# Side-chain replacements in a minibinder against a Natrinema PadR family regulator

The starting design was a 63-residue minibinder whose two helices lay against a largely helical surface of a PadR family transcriptional regulator from Natrinema. All structures and binding outcomes described here came from computation, not from experiment.

Target sequence: MESNGLAELGVLGVLAEEPADTDTVRERLRHNFSRYWTAGYGALEPTVERLREAGHVAAVTSVTEAGRRETEYEITDDGRERLRTLLNEPIPDDEIPMGGPRLVLTLGFLHHLPADERSERLAALVDRFERARSRWTDIKATHEETLAEPTGYRRDLQDLAIRLIDTYCRWLTDLRDELGAEPQRRS

Starting design: MTRRERLLKEFEEAREAMKALARHFMKNGGSYSPIDREDFRAVLDMMAFFKDFFQLLSRREKR

Computed backbone of the complex, before any changes:
């Protein structure tokens, strides 16, 4: 069930950038999100058909120079509304801070949200990563209190986790500042 | 240094740190507790996410 919403988010996100056939959508998702999107996710065709039946995409058939029929899909206004809904849905807790398909697809297509919604989503993500940092810091402190002798690799591993989470928070904050900037500047 | 260049350096440093931890983990052969496996796996996932995040940011900057 989780993959249905992910597949819709992926398809709509690609089609919101430009019309494409199913093979092009598949290649865009594989190329840009390969860790979370594999050939084994299942065929995209059922997802595209459900979106077409729901009025979220429209099929546009054309004829190539070689005379072959090609079907491309384009996102509709209703499809854009569905995409905005998907981009605003909660990201699963198990994807913070390790990452995951919903988080990566949401960040990859976040530019389809209005600026204020993008800013709110990023601020909420920073807050969630900061809480994850606190949990890792607590885990490290507990290990240091309960172990007879510290293990260097465990300490270094936990330090690396905290450092990565700090890096994520900094980048999300920078991204929020960058995407939240309006064309109207004040000196 | 640009934000992209800084991110690349942070990613490369994290990768080198992870390689050192992985070599230590393999070389010492000590008991591998379920908690150690979970922490190691979580850091591996964070490293993979860092790479995805960097790729997303690079595409925006090329725009």

The binder's first helix ran along target residues from Tyr153 to Asp174, with salt bridges to Arg170 and Asp174. Its second helix set Met46, Phe49, Phe50, Phe53 and Leu56 against a mostly hydrophobic surface that included target Met98, Val104, Leu107, Leu164, Tyr168 and Trp171. Each candidate was made from the best design so far, called the working design, and compared with it.

## The second helix and its C-terminal end

The replacement L56Q was predicted to diminish binding sharply. Binder Leu56 had rested against target Phe33, Leu107 and Gly108, whereas the glutamine candidate could not be placed reliably on the target. A polar amide was probably a poor match for this nonpolar patch, and the starting design was kept.

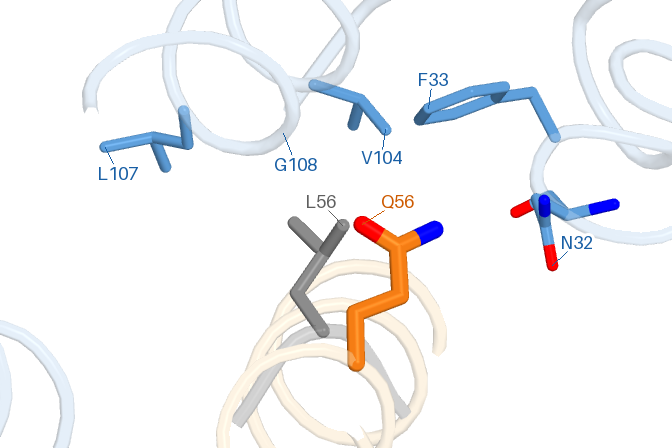
L56Q overlaid on the earlier pose near target Phe33, Leu107 and Gly108, with the old side chain gray, the new one orange and target residues blue. Dashes in these pictures mark polar contacts in a single prediction; the discussion ignores those that don't recur across predictions.

With F49Y, the modelled interaction became much weaker. The ring of binder Phe49 had been surrounded by target Met98, Gly99, Leu103, Val104 and Tyr168. Tyrosine added only a hydroxyl, yet no dependable pose emerged, suggesting that the site lacked room or a hydrogen-bond partner for that group. Phenylalanine stayed.

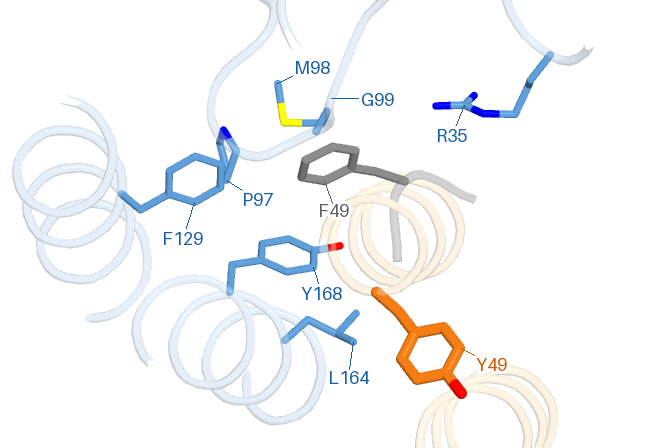
F49Y overlaid on the earlier pose, with target Met98, Gly99, Phe129 and Tyr168.

The predicted effect of R60W was positive. Near the end of the second helix, binder Arg60 had donated a hydrogen bond to the backbone of target Leu107. Tryptophan instead lay against target His111, Arg118, Leu175 and Leu179, and its broad ring plausibly buried enough surface to outweigh the lost bond. Elsewhere, binder Arg3 gained a salt bridge to target Glu178, while binder Ala48 and Asp52 lost packing with target Arg35 and Val104, respectively. This candidate became the working design.

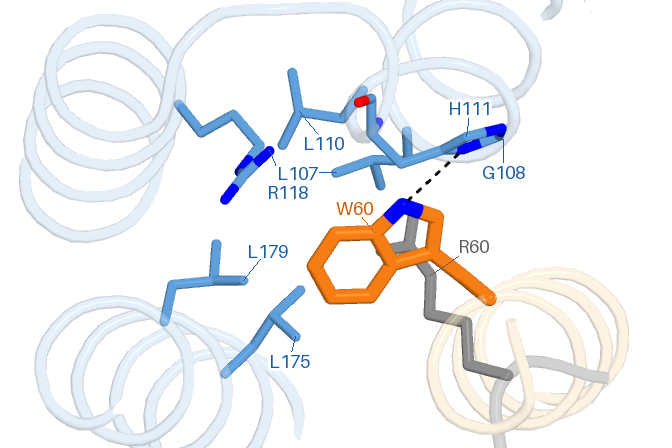
R60W with target Leu107, His111, Arg118, Leu175 and Leu179.

## The central interface and the binder surface around it

S31R left predicted binding essentially unchanged. At the end of the binder's first helix, neither serine nor arginine held a lasting contact with the target, so the added charge had no evident partner. The replacement was not adopted.

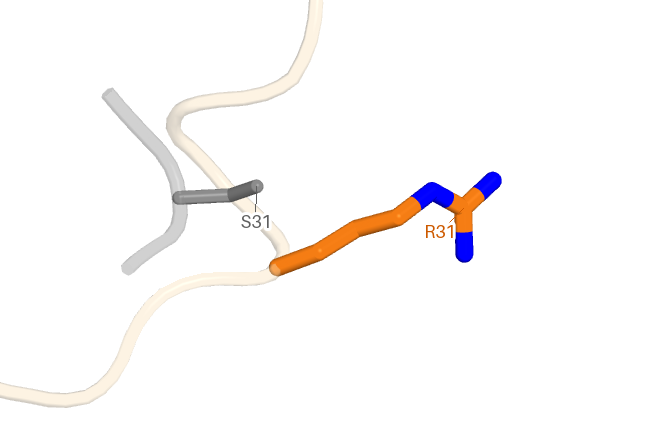
S31R, with the old binder overlaid on the new pose and no target residue near enough to draw.

The modelled interaction weakened with F50N. Binder Phe50 had packed against target Thr167 and Tyr168 and formed a backbone hydrogen bond with the latter. The smaller, polar asparagine only grazed target Leu164 and Tyr168, and nearby binder Phe53 lost its contact with target Leu107. Reduced hydrophobic packing was the likely cause, and the candidate was set aside.

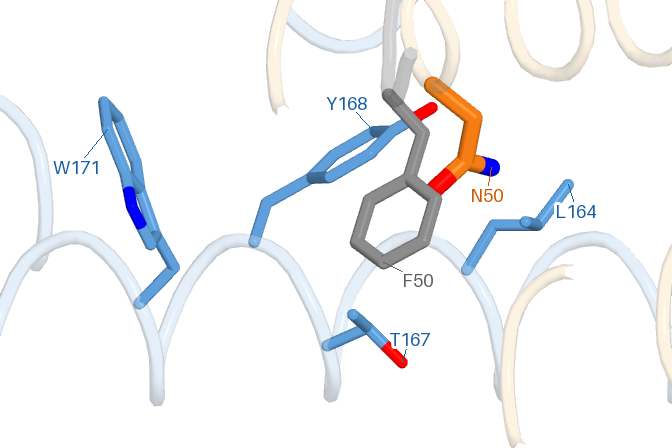
F50N with target Leu164, Thr167, Tyr168 and Trp171.

R15F, in the first helix, also had a negative predicted effect. Neither side chain engaged the target consistently, and the only contact lost was packing between binder Arg3 and target Glu178. The contacts offered little explanation, although trading a charge for an aromatic ring away from the interface may have suited the binder itself less well. Arg15 was retained.

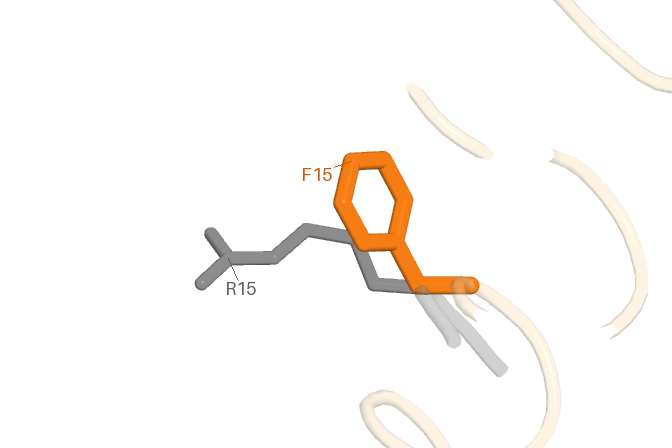
R15F, with no target residue close enough to be shown.

L21Y was predicted to diminish binding. Binder Leu21 had fitted among target Tyr153, Asp156, Leu157 and Leu160, but tyrosine kept only Leu157. Binder Tyr32 also lost its contact with target Tyr153. The longer, rigid ring apparently could not settle where the branched leucine had, so the working design stood.

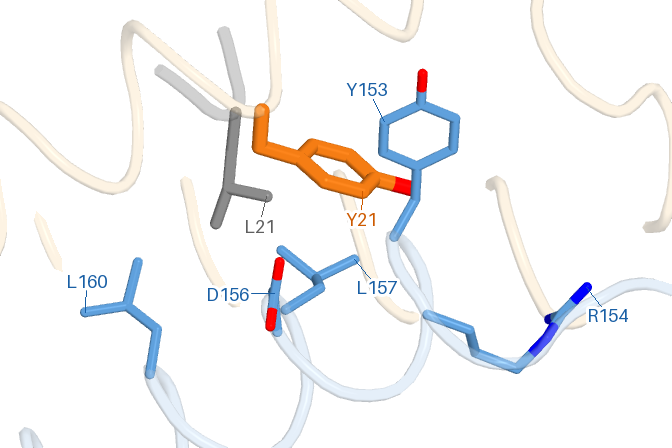
L21Y with target Tyr153, Asp156, Leu157 and Leu160.

For F49V, the predicted effect was strongly negative. In the working design, binder Phe49 reached target Phe129 as well as Met98, Gly99, Leu103, Val104 and Tyr168. Valine yielded no trustworthy pose and was not kept. Together with the tyrosine result, this suggested that the pocket needed a close fit and that a small hydrophobic group could not fill it.

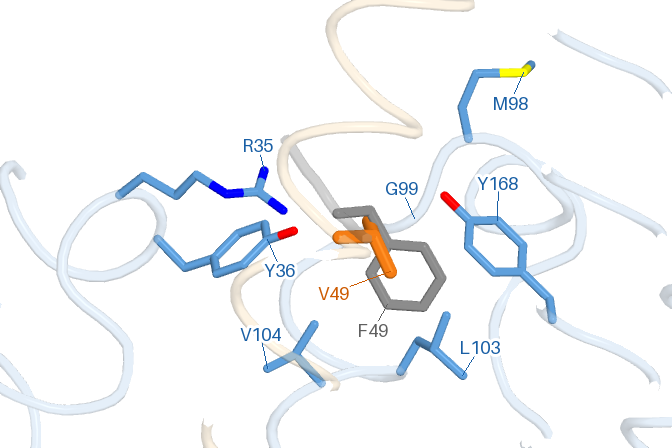
F49V with target Met98, Gly99, Leu103, Val104 and Tyr168.

## The helical face around target Tyr168 and Trp171

L7W made no appreciable difference to the modelled interaction. Binder Leu7 had touched target Trp171; tryptophan preserved that contact and added packing and a hydrogen bond with target Asp174. However, binder Met46 and Met47 both lost contact with target Leu164. Gains at the edge may have been offset by losses in the center, and Leu7 remained.

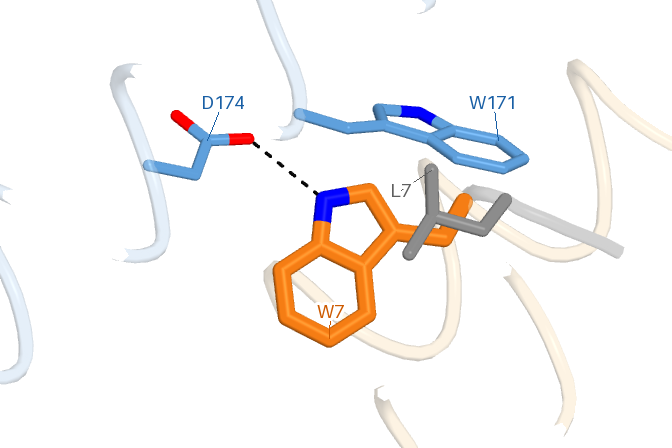
L7W with target Trp171 and Asp174.

The paired replacements R3Y and F50I were predicted to boost binding. Binder Arg3 had contacted target Asp174 and Glu178, forming a salt bridge with the latter. Tyrosine gave up that bridge but packed against target Trp171 and Asp174, with a hydrogen bond to Asp174.

At binder position 50, isoleucine kept the packing with target Tyr168 but lost the backbone hydrogen bond and the contact with Thr167. Binder Phe11 now reached target Leu164, Thr167 and Tyr168, perhaps using space vacated by the old ring, while binder Phe53 and Leu57 lost contacts with target Leu107 and Trp171, respectively. Unlike asparagine, isoleucine kept position 50 nonpolar. Neither replacement was tested alone, so the gain could not be assigned to either, and both entered the working design.

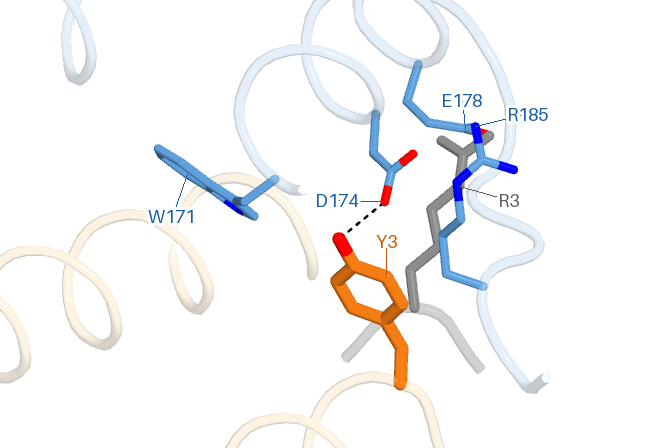
The R3Y replacement with target Trp171, Asp174, Glu178 and Arg185.

F49D made the modelled interaction far weaker. Binder Phe49 had still occupied the pocket formed by target Met98, Gly99, Leu103, Val104 and Tyr168, and with aspartate no credible pose was found. The replacement removed the ring and introduced a carboxylate that would probably be costly to bury there. It was discarded.

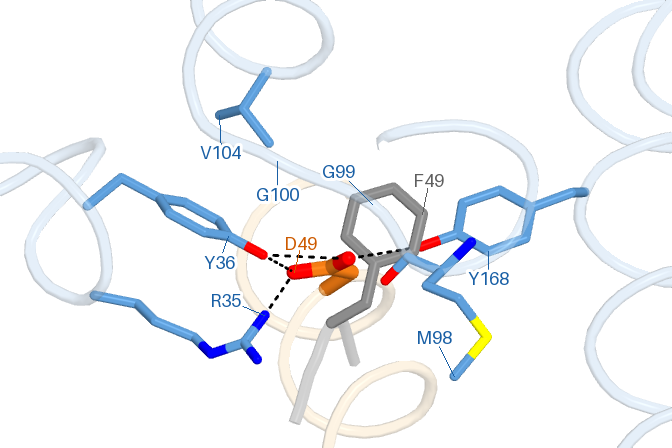
F49D with target Met98, Gly99, Val104 and Tyr168.

A large negative effect was predicted for M46L. Binder Met46 had contacted target Pro97, Met98, Trp136, Ala161, Leu164 and Ile165, with a backbone hydrogen bond to Tyr168. Leucine kept most of this and added packing with Tyr168, but no longer reached Trp136. Binder Phe11 also lost its contacts with target Leu164, Thr167 and Tyr168, and a new salt bridge from binder Asp39 to target Arg154 evidently did not compensate. The flexible, unbranched methionine seemed to fit this crowded site better, and it was retained.

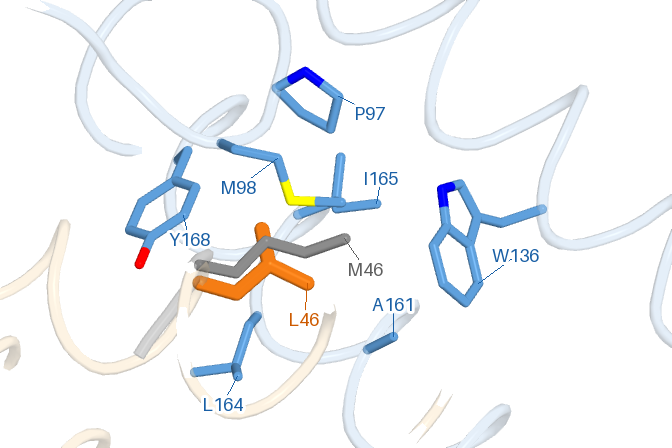
M46L with target Pro97, Met98, Trp136, Leu164 and Tyr168.

F53Q was likewise predicted to diminish binding greatly. Binder Phe53 had lain against the aromatic rings of target Tyr168 and Trp171, and without it the binding pose was uncertain. A flexible amide presumably could not cover those rings as phenylalanine had. The working design did not change.

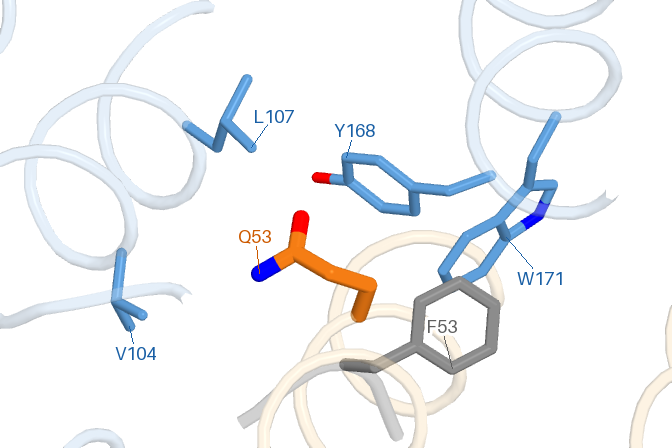
F53Q with target Val104, Leu107, Tyr168 and Trp171.

The modelled interaction was much weaker after A17W. Binder Ala17 had sat against target Leu160, and tryptophan kept that contact while also reaching Asp159. Meanwhile, binder Phe11 lost target Leu164 and Thr167, and binder Val43 lost target Trp136. The bulky ring may have acted as a wedge that loosened packing on both binder helices, and alanine was kept.

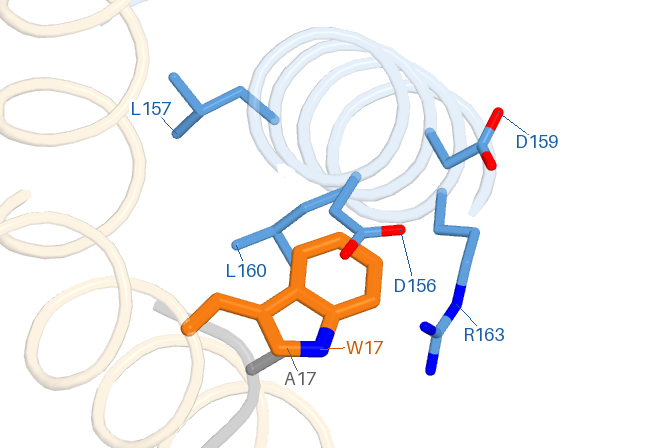
A17W with target Asp156, Asp159, Leu160 and Arg163.

## The periphery of the interface

I35E, near the start of the second helix, was predicted to boost binding. Neither isoleucine nor glutamate made a persistent contact with the target, so the contacts did not account for the gain. Glutamate is generally well suited to solvent and to the first turn of a helix, and it may have helped the binder's own fold. The replacement was carried into the working design.

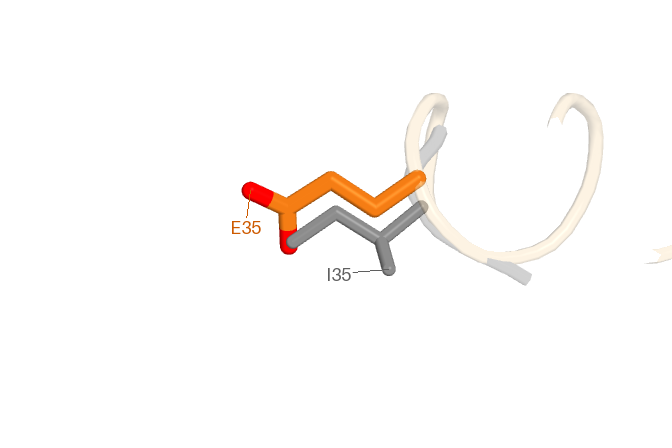
I35E, with no target residue within drawing distance.

Tried again on this background, S31R had a neutral predicted effect. Binder position 31 still made no sustained contact with the target. Binder Arg59 came close to the similarly charged target Arg28, without evident consequence, and Ser31 stayed.

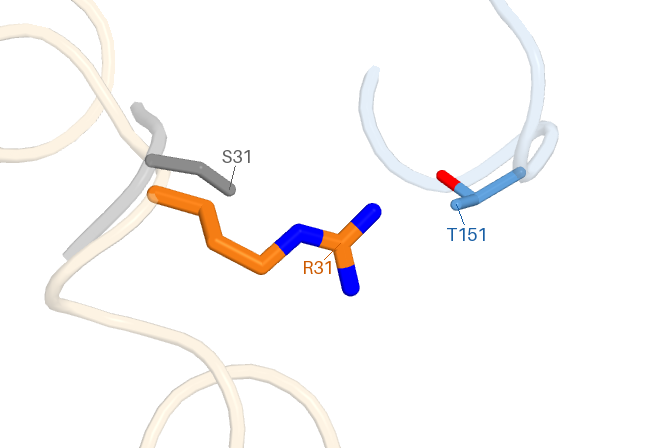
S31R with target Thr151.

For E61L, the predicted effect was strongly negative. Binder Glu61, at the end of the second helix, had made no stable target contact, and leucine only brushed target Glu178. Binder Tyr3 lost its packing with target Trp171 while binder Leu7 gained it, and binder Glu10 switched its hydrogen bond from target Thr167 to Trp171. These shifts did not clearly explain so large a loss, though a nonpolar group may have been unsuitable at this peripheral site. The candidate was not adopted.

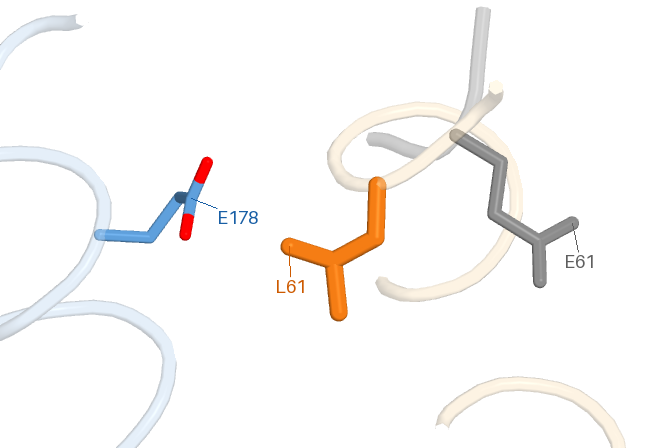
E61L with target Glu178.

## The complete interface

The best design overall carried R3Y, I35E, F50I and R60W. Its modelled interaction was much stronger than that of the starting design, and its interface was predicted with confidence.

Final design: MTYRERLLKEFEEAREAMKALARHFMKNGGSYSPEDREDFRAVLDMMAFIKDFFQLLSRWEKR

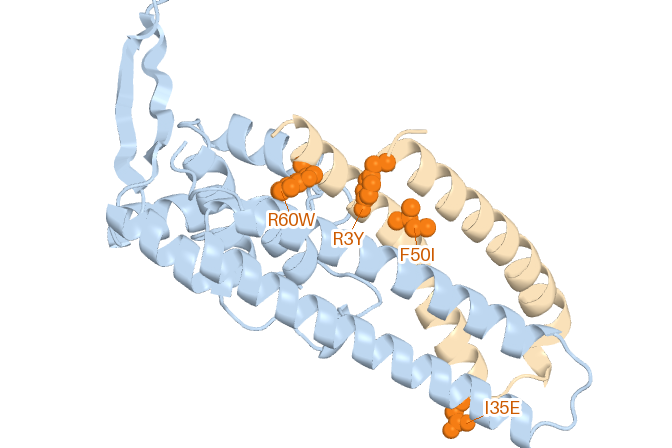
The final complex, with the target pale blue, the binder pale orange and side chains that differ from the start shown as orange spheres.

The predictions favored a closely fitted hydrophobic core on the binder's second helix: methionine at position 46 reaching target Trp136, phenylalanine at 49 in the pocket by target Met98 and Val104, phenylalanine at 53 against target Tyr168 and Trp171, and leucine at 56 beside target Leu107. Position 50 appeared to need a nonpolar side chain. On the first helix, small Ala17 and aliphatic Leu21 suited the surface around target Leu160.

Toward the edge, the models favored tryptophan at binder position 60, against target Leu175 and Leu179, and tyrosine at 3, though the latter was tested only with Ile50. Salt bridges from binder Glu10, Asp36, Asp52 and Arg59 to target Arg170, Arg154, Arg35 and Glu17, respectively, bordered the core but were not tested directly.

The predictions argued against polar groups in the core, against reshaping binder positions 46 and 49 even conservatively, and against bulky rings at 17 and 21. At positions 15, 35 and 61, which had little or no target contact, they favored charged side chains over hydrophobic ones.